The target is a cAMP-binding protein from Bacteroides reticulotermitis, or possibly one domain of it: MDTFNRFMRREEYDVLCAFIKEHGILKEYKKEAYFIAMGAHACKLGIVLKGCFRYYTYDAEGRNSTITYGFVGDVVSSYSCMMMNCPSVVCIDALDDSEVIEITYSQLMELYQEYPQLRAVIAEVLLLQRWKENIEIKSGSLHGRYQSLKERCPRIEQLISQKEIASFLGITPEYFSNLRKKLTLEEAKDIS

The starting minibinder is: SEEELEKIIKLAFELYIAIEKYQDNPTDENEEEVDRLRDELYAKLENADLNDVFRYQVRYLQR

Structure prediction before any mutation:
């Protein structure tokens, strides 16, 4: 449980988590339920306790274009839109039955008044995550991106369809099927 | 300003690389470099408009 945490010092993450757990409320999301729909005003932020979420937008042809995922232990938010008080430019929905402890925008501002360094910490995590994703895309390392996804969520293939994973990787489902077959053969070799 | 935003984005890249170097080779020197860059980035982000930073990063990475 740790992809979000690899960019954050333990002390800072513990303060954030403690605040959210102390002041937040538990919310349950059924599969396909929205955390935030596109066009809605974002006014909350949370930590995923169970399940996982997908961030997506629509391309010029109106098809879903997956941006990233939020797994157990990750912060889930349409953060930029919440801070600007403007309609969300992304959809965030549950890919499996999920649980989130959520705080409001006002509570987050109270946290920032008490611990101003956390504003910078959250910004840093988001900047680093986007750099990581960009480098993986530009390097052309589909194996690296797929393995990184599996490290963040070992059950990913049980929770997300092969079509969804292929969309995230920017490849066709047929190409992804071939990639999976190759990696399965490599994993069998490592076991032997 | 865009000049300041670009400095922030580039500093975040340097920090990302330093973190990966430390993860590959966890020496005290590599850890100190991560801590130095993290503190420098924090100082810049404390007073930055974070929405401008995030929007600029998206545009920068799409170039």
């Amino acid at each position: 449980m740790d992809t979000f945490n690899r960019f954050m010092r333990r002390e800072e993450y513990d303060v954030l988590c403690a605040f959210i757990k102390e002041h937040g409320i538990l919310k349950e999301y059924k599969k396909e339920a929205y955390f935030i729909a596109m066009g809605a005003h974002a006014c909350k932020l949370g930590i995923v306790l169970k399940g996982c979420f997908r961030y997506y937008t629509y391309d010029a042809e109106g098809r879903n274009s997956t941006i990233t995922y939020g797994f157990v232990g990750d912060v889930v938010s349409s953060y930029s839109c919440m801070m600007m008080n403007c309609p969300s430019v992304v959809c965030i929905d549950a890919l499996d039955d999920s649980e989130v402890i959520e705080i409001t925008y006002s509570q987050l501002m109270e946290l920032y008044q008490e611990y101003p360094q956390l504003r910078a910490v959250i910004a840093e995590v988001l900047l680093l995550q986007r750099w990581k994703e960009n480098i993986e895309i530009k390097s052309g390392s589909l194996h690296g991106r797929y393995q990184s996804l599996k490290e963040r969520c070992p059950r990913i293939e049980q929770l997300i369809s092969q079509k969804e994973i292929a969309s995230f990787l920017g490849i066709t489902p047929e190409y992804f099927s071939n990639l999976r077959k190759k990696l399965t053969l490599e994993e069998a070799k490592d076991i032997s | 300003s865009e000049e300041e935003l670009e400095k922030i984005i580039k500093l975040a890249f340097e920090l990302y690389i330093a973190i990966e170097k430390y993860q590959d080779n966890p020496t005290d020197e590599n850890e100190e470099e991560v801590d130095r860059l993290r503190d420098e980035l924090y100082a810049k982000l404390e007073n930055a408009d974070l929405n401008d930073v995030f929007r600029y990063q998206v545009r920068y990475l799409q170039r």

However plausible they look, all the structures and binding effects here are computed predictions, not measurements.

## Candidate 1: N51E+Q57I

With N51E+Q57I, both in the binder's third helix, the design ranks better than the start. N51 rests against the target's M84, which E51 only grazes. Q57 hydrogen-bonds to the backbone of target L127 and touches L127 and R130, while I57 gives up that bond and nestles against L126 and L127. Elsewhere, binder Y16 gains contact with target W131, and binder F54 trades target L126 for S80.

Isoleucine is a natural partner for leucines, but the substitutions arrive together, so neither can take the credit. This design becomes the baseline.

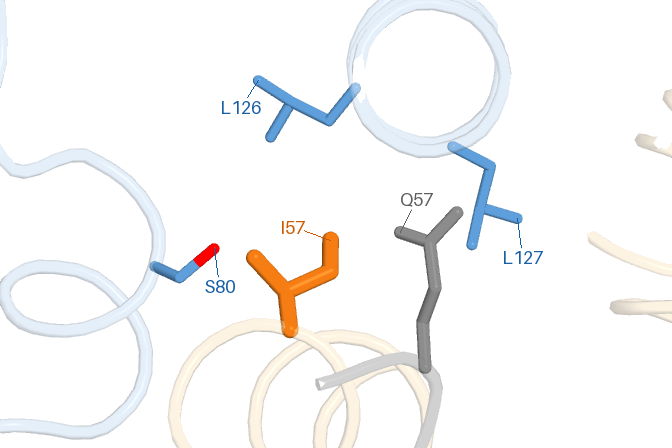
Q57I beside target S80, L126 and L127, with the old binder laid onto the new pose, the old side chain gray, the new one orange and target residues blue. Dashes in these pictures mark polar contacts in a single prediction; some don't hold up in repeat predictions, and the text doesn't count them.

## Candidate 2: Y60W

Y60W scores far below the baseline. In the third helix, Y60 lies against the target's R130; with tryptophan, the binder cannot be placed reliably. The larger ring system may not fit where tyrosine does. We keep Y60.

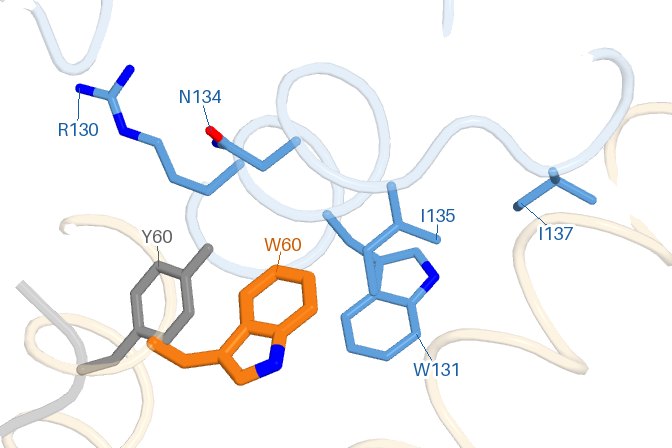
Y60W near target R130, W131, N134, I135 and I137.

## Candidate 3: D35A

For D35A, in the second helix, the predicted effect is strongly negative. D35 has no lasting contact with the target, yet alanine leaves the binding pose uncertain. The contacts do not explain this, though the lost negative charge might matter near the target's R9. The aspartate stays.

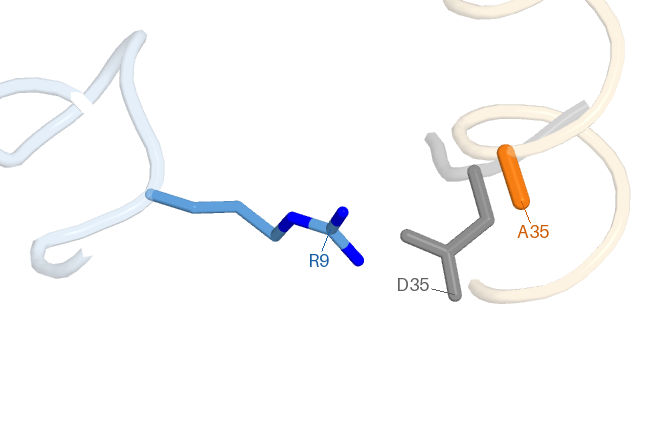
D35A with target R9.

## Candidate 4: E14K+I57Q

E14K+I57Q ranks about level with the baseline. Binder position 14, in the first helix, makes no persistent target contact with either charge. Q57 recovers its hydrogen bond to the backbone of target L127 and its contact with R130, but loses L126.

Both polar and hydrophobic side chains seem workable at 57, although K14 could be masking a difference. The baseline keeps E14 and I57.

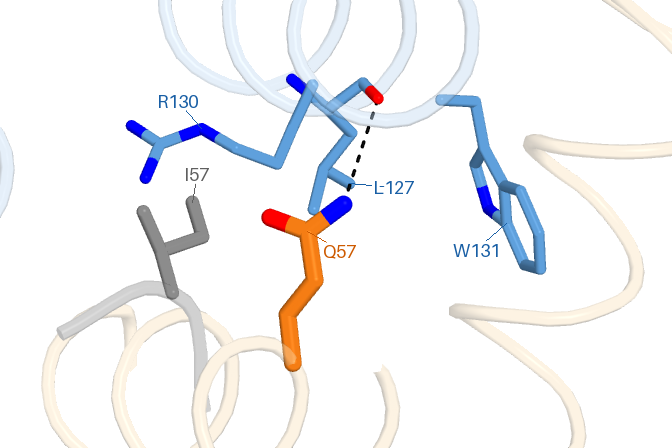
I57Q beside target L127, R130 and W131, with the old binder laid onto the new pose.

## Candidate 5: R38F+L50H

The pair R38F+L50H ranks far worse. R38, in the binder's second helix, forms a salt bridge with target E124 and a hydrogen bond to the backbone of F7, despite lying close to the positively charged R9. L50, in the third helix, leans on target R119 and A123.

The variant has no dependable pose. Phenylalanine cannot replace those polar bonds, and histidine is more polar than leucine, so either could be responsible. Neither is kept.

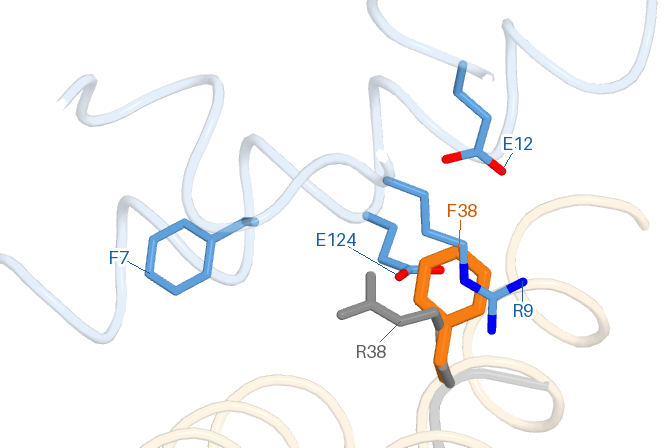
R38F near target F7, R9, E12 and E124, with the variant laid onto the earlier design's pose.

## Candidate 6: L15N

L15N falls far below the baseline. From the first helix, L15 reaches the target's E124 and L128; with asparagine, the complex is no longer predicted with confidence. A short polar amide is probably a poor replacement for leucine against L128, and it also favors helices less. We retain L15.

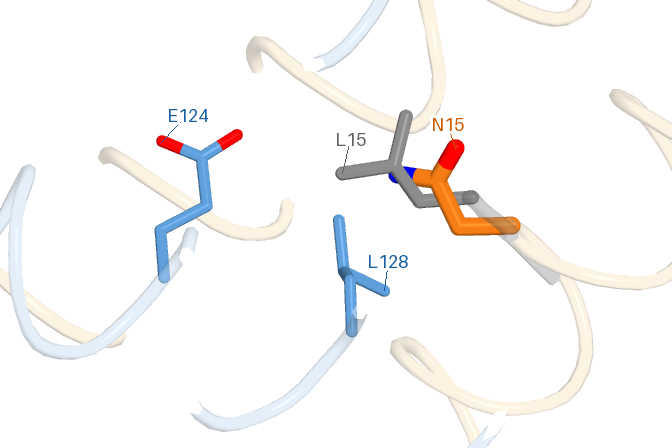
L15N beside target E124 and L128.

## Candidate 7: V53F

The predicted effect of V53F is large and negative. V53, in the third helix, sits against target L127, and phenylalanine leaves the binder without a clear placement. Both side chains are hydrophobic, so size or shape is the likely problem. Valine remains.

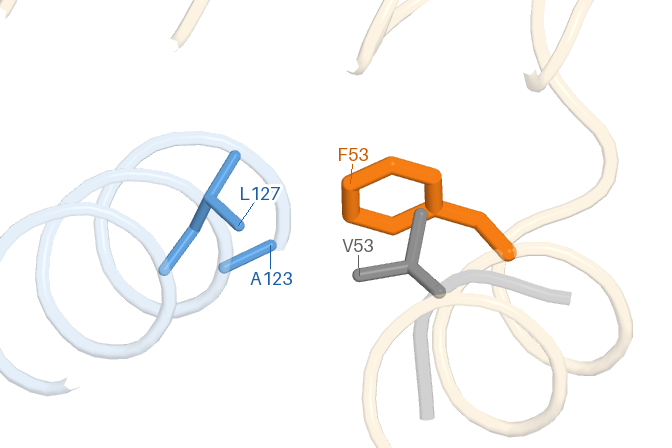
V53F beside target A123 and L127.

## Candidate 8: R55M

R55M also ranks far worse than the baseline. R55, in the third helix, touches the target's M84, and the methionine variant yields no trustworthy pose. Methionine ought to suit a methionine neighbor, so that contact does not explain the result. Arginine's charge may contribute in some other way, and we keep it.

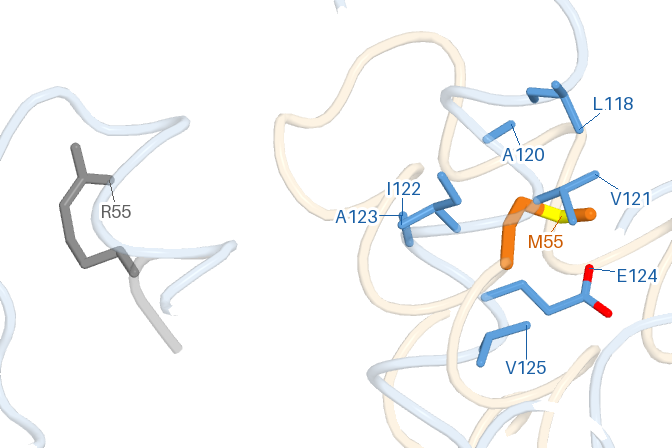
R55M with target L118 and A120 through V125, the variant laid onto the earlier design's pose.

## Candidate 9: F13L

F13L scores above the baseline. In the first helix, F13 contacts target W131 and I135, whereas L13 keeps only W131. Binder L50 also loses touch with target A123.

The lost contacts do not account for the gain. Perhaps leucine fits more comfortably beside the tryptophan, or better supports the binder's helix. L13 joins E51 and I57 in the baseline.

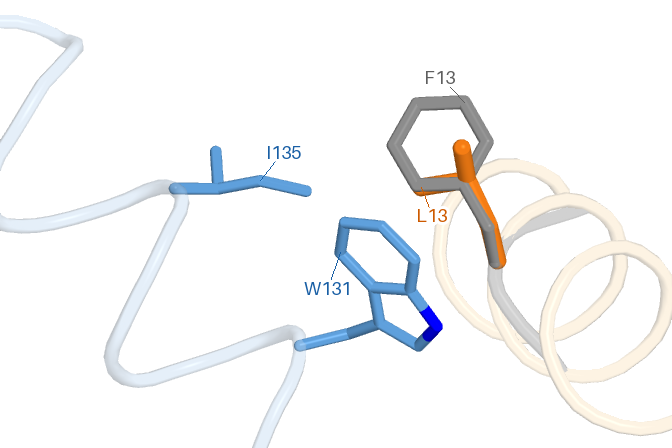
F13L beside target W131 and I135.

## Candidate 10: V58E

With V58E, the predicted effect is roughly neutral. V58, in the third helix, meets target S80 and V89; E58 instead forms a salt bridge with R130, and the pose shifts. Binder L45 and F54 gain contact with target L127, while binder I9 and Y16 lose W131.

The new charge pair may simply offset what the shift costs. The baseline keeps valine.

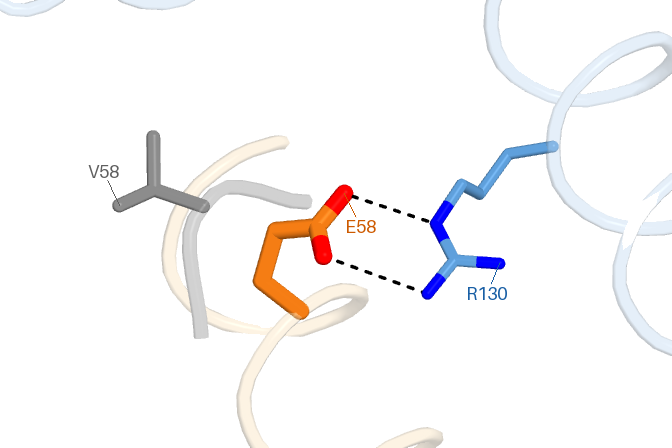
V58E beside target R130, with the old binder laid onto the new pose.

## Candidate 11: I17L

I17L ranks better than the baseline. I17, in the first helix, has no consistent target contact, and L17 just brushes the target's I135. So faint a contact is a thin explanation. Leucine has the same size but branches farther from the backbone, which may suit both the helix and the available space. We carry L17 forward.

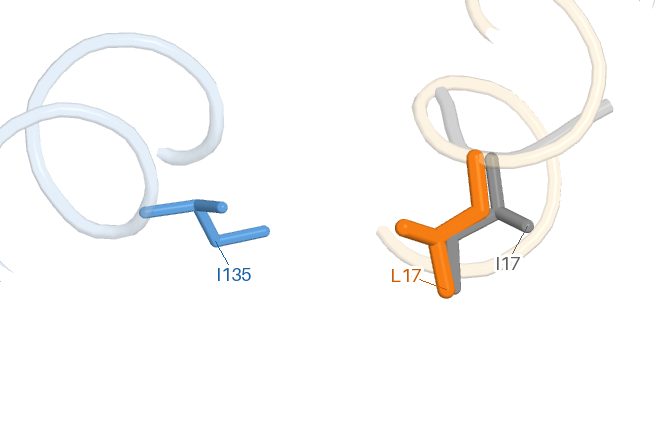
I17L near target I135.

## Candidate 12: E20Q

E20Q scores about the same as the baseline. E20, in the first helix, forms a salt bridge with the target's R6, while neutral Q20 holds no regular contact. The bridge apparently adds little, perhaps because water competes for both charges. E20 stays.

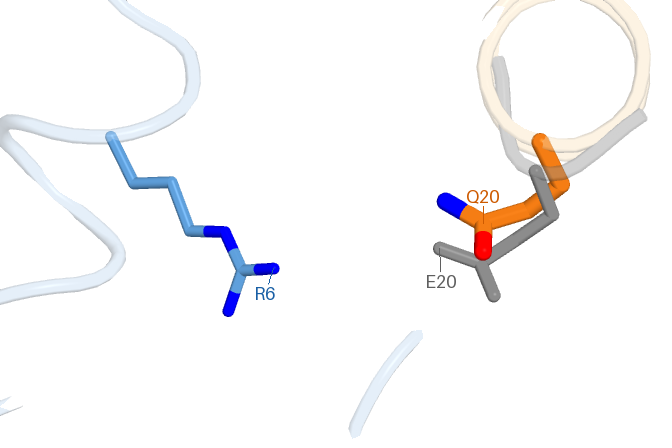
E20Q near target R6.

## Candidate 13: E46D+R55F

For E46D+R55F, the ranking is far worse. E46, in the binder's second helix, only skims target A120, while R55 rests on target M84. With both replaced, the binder's position becomes uncertain.

As with R55M, a hydrophobic residue replaces the arginine, which hints that its charge matters. The shorter, less helix-friendly aspartate could also contribute. We take neither substitution.

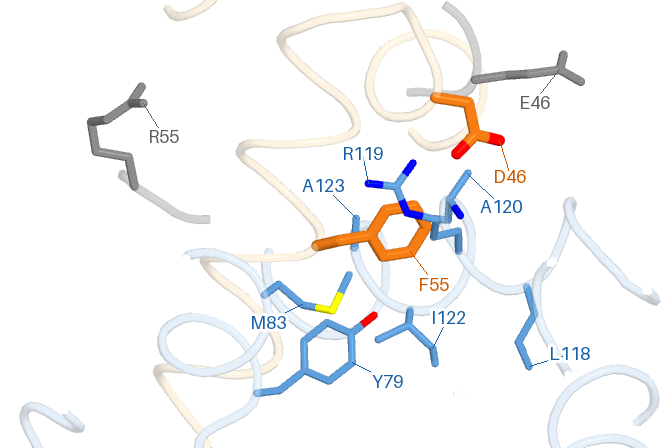
R55F+E46D with target Y79, M83, L118, R119, A120, I122 and A123, the variant laid onto the earlier design's pose.

## Candidate 14: L17F

L17F scores far below the baseline. F17 makes fuller contact with target I135 than the glancing L17 does, while binder I57 loses contact with target S80.

With leucine ahead of both isoleucine and phenylalanine, this first-helix position seems sensitive to shape, and more contact with I135 is no guarantee of improvement. The ring may crowd its surroundings. We keep L17.

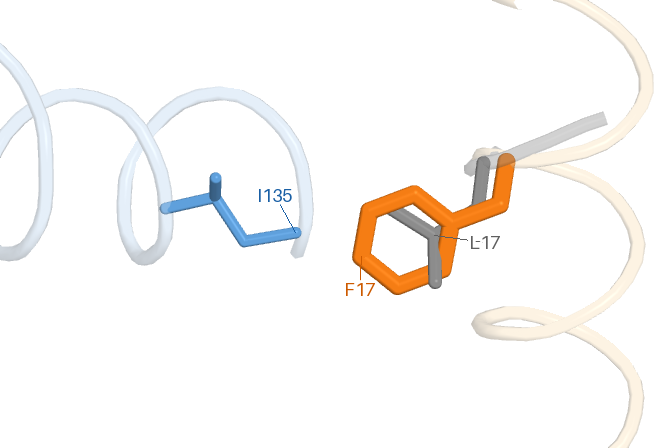
L17F beside target I135.

## Candidate 15: R38F

On its own, R38F has a strongly negative predicted effect. Binder R38 touches target R9 and forms a salt bridge with E124; with phenylalanine, no convincing pose emerges. Removing the like charge beside R9 apparently cannot make up for losing that bridge.

This substitution could therefore account for the result of candidate 5, leaving the effect of L50H unknown. R38 stays.

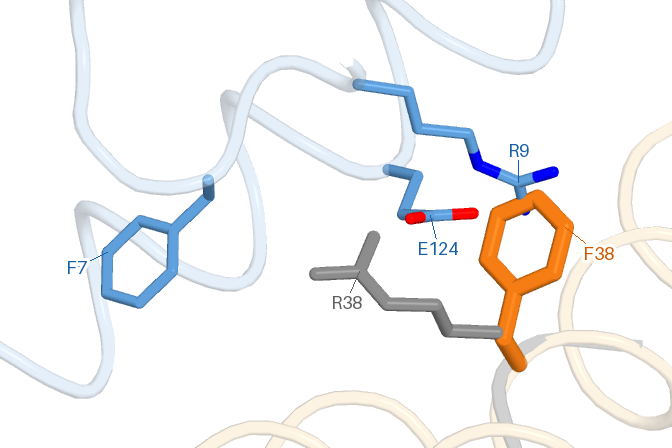
R38F near target F7, R9 and E124, with the variant laid onto the earlier design's pose.

## What the predictions favor

The best design comes from candidate 11 and carries F13L+I17L+N51E+Q57I. It ranks far better than the start, and its interface is predicted with confidence.

Its sequence is: SEEELEKIIKLALELYLAIEKYQDNPTDENEEEVDRLRDELYAKLENADLEDVFRYIVRYLQR

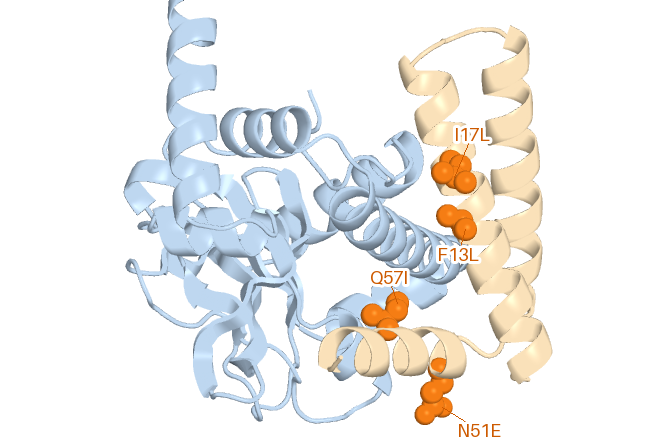
The whole final complex, with the target pale blue, the binder pale orange and side chains that differ from the start as orange spheres.

The predictions favor well-fitted hydrophobic side chains along the target helix that carries L126, L127, L128 and W131. On the binder, that means leucine at 13, 15 and 17, a small valine at 53, and tyrosine at 60 beside target R130 and N134. Binder Y16, Y42, L45 and F54 also carry the modelled interface, with F54 reaching across to target Y79, M83 and M84, though none of these is tested by substitution.

Among the binder's charges, the predictions favor R38 opposite target E124, along with R55 and D35 for less evident reasons. E51 and I57 help as a pair, while positions 20, 57 and 58 appear to tolerate alternatives.

The changes to avoid are larger aromatic side chains at 17, 53 and 60, asparagine at 15, and nonpolar replacements at 35, 38 and 55. Against this target, the predictions reward a good fit more consistently than added bulk or an extra salt bridge.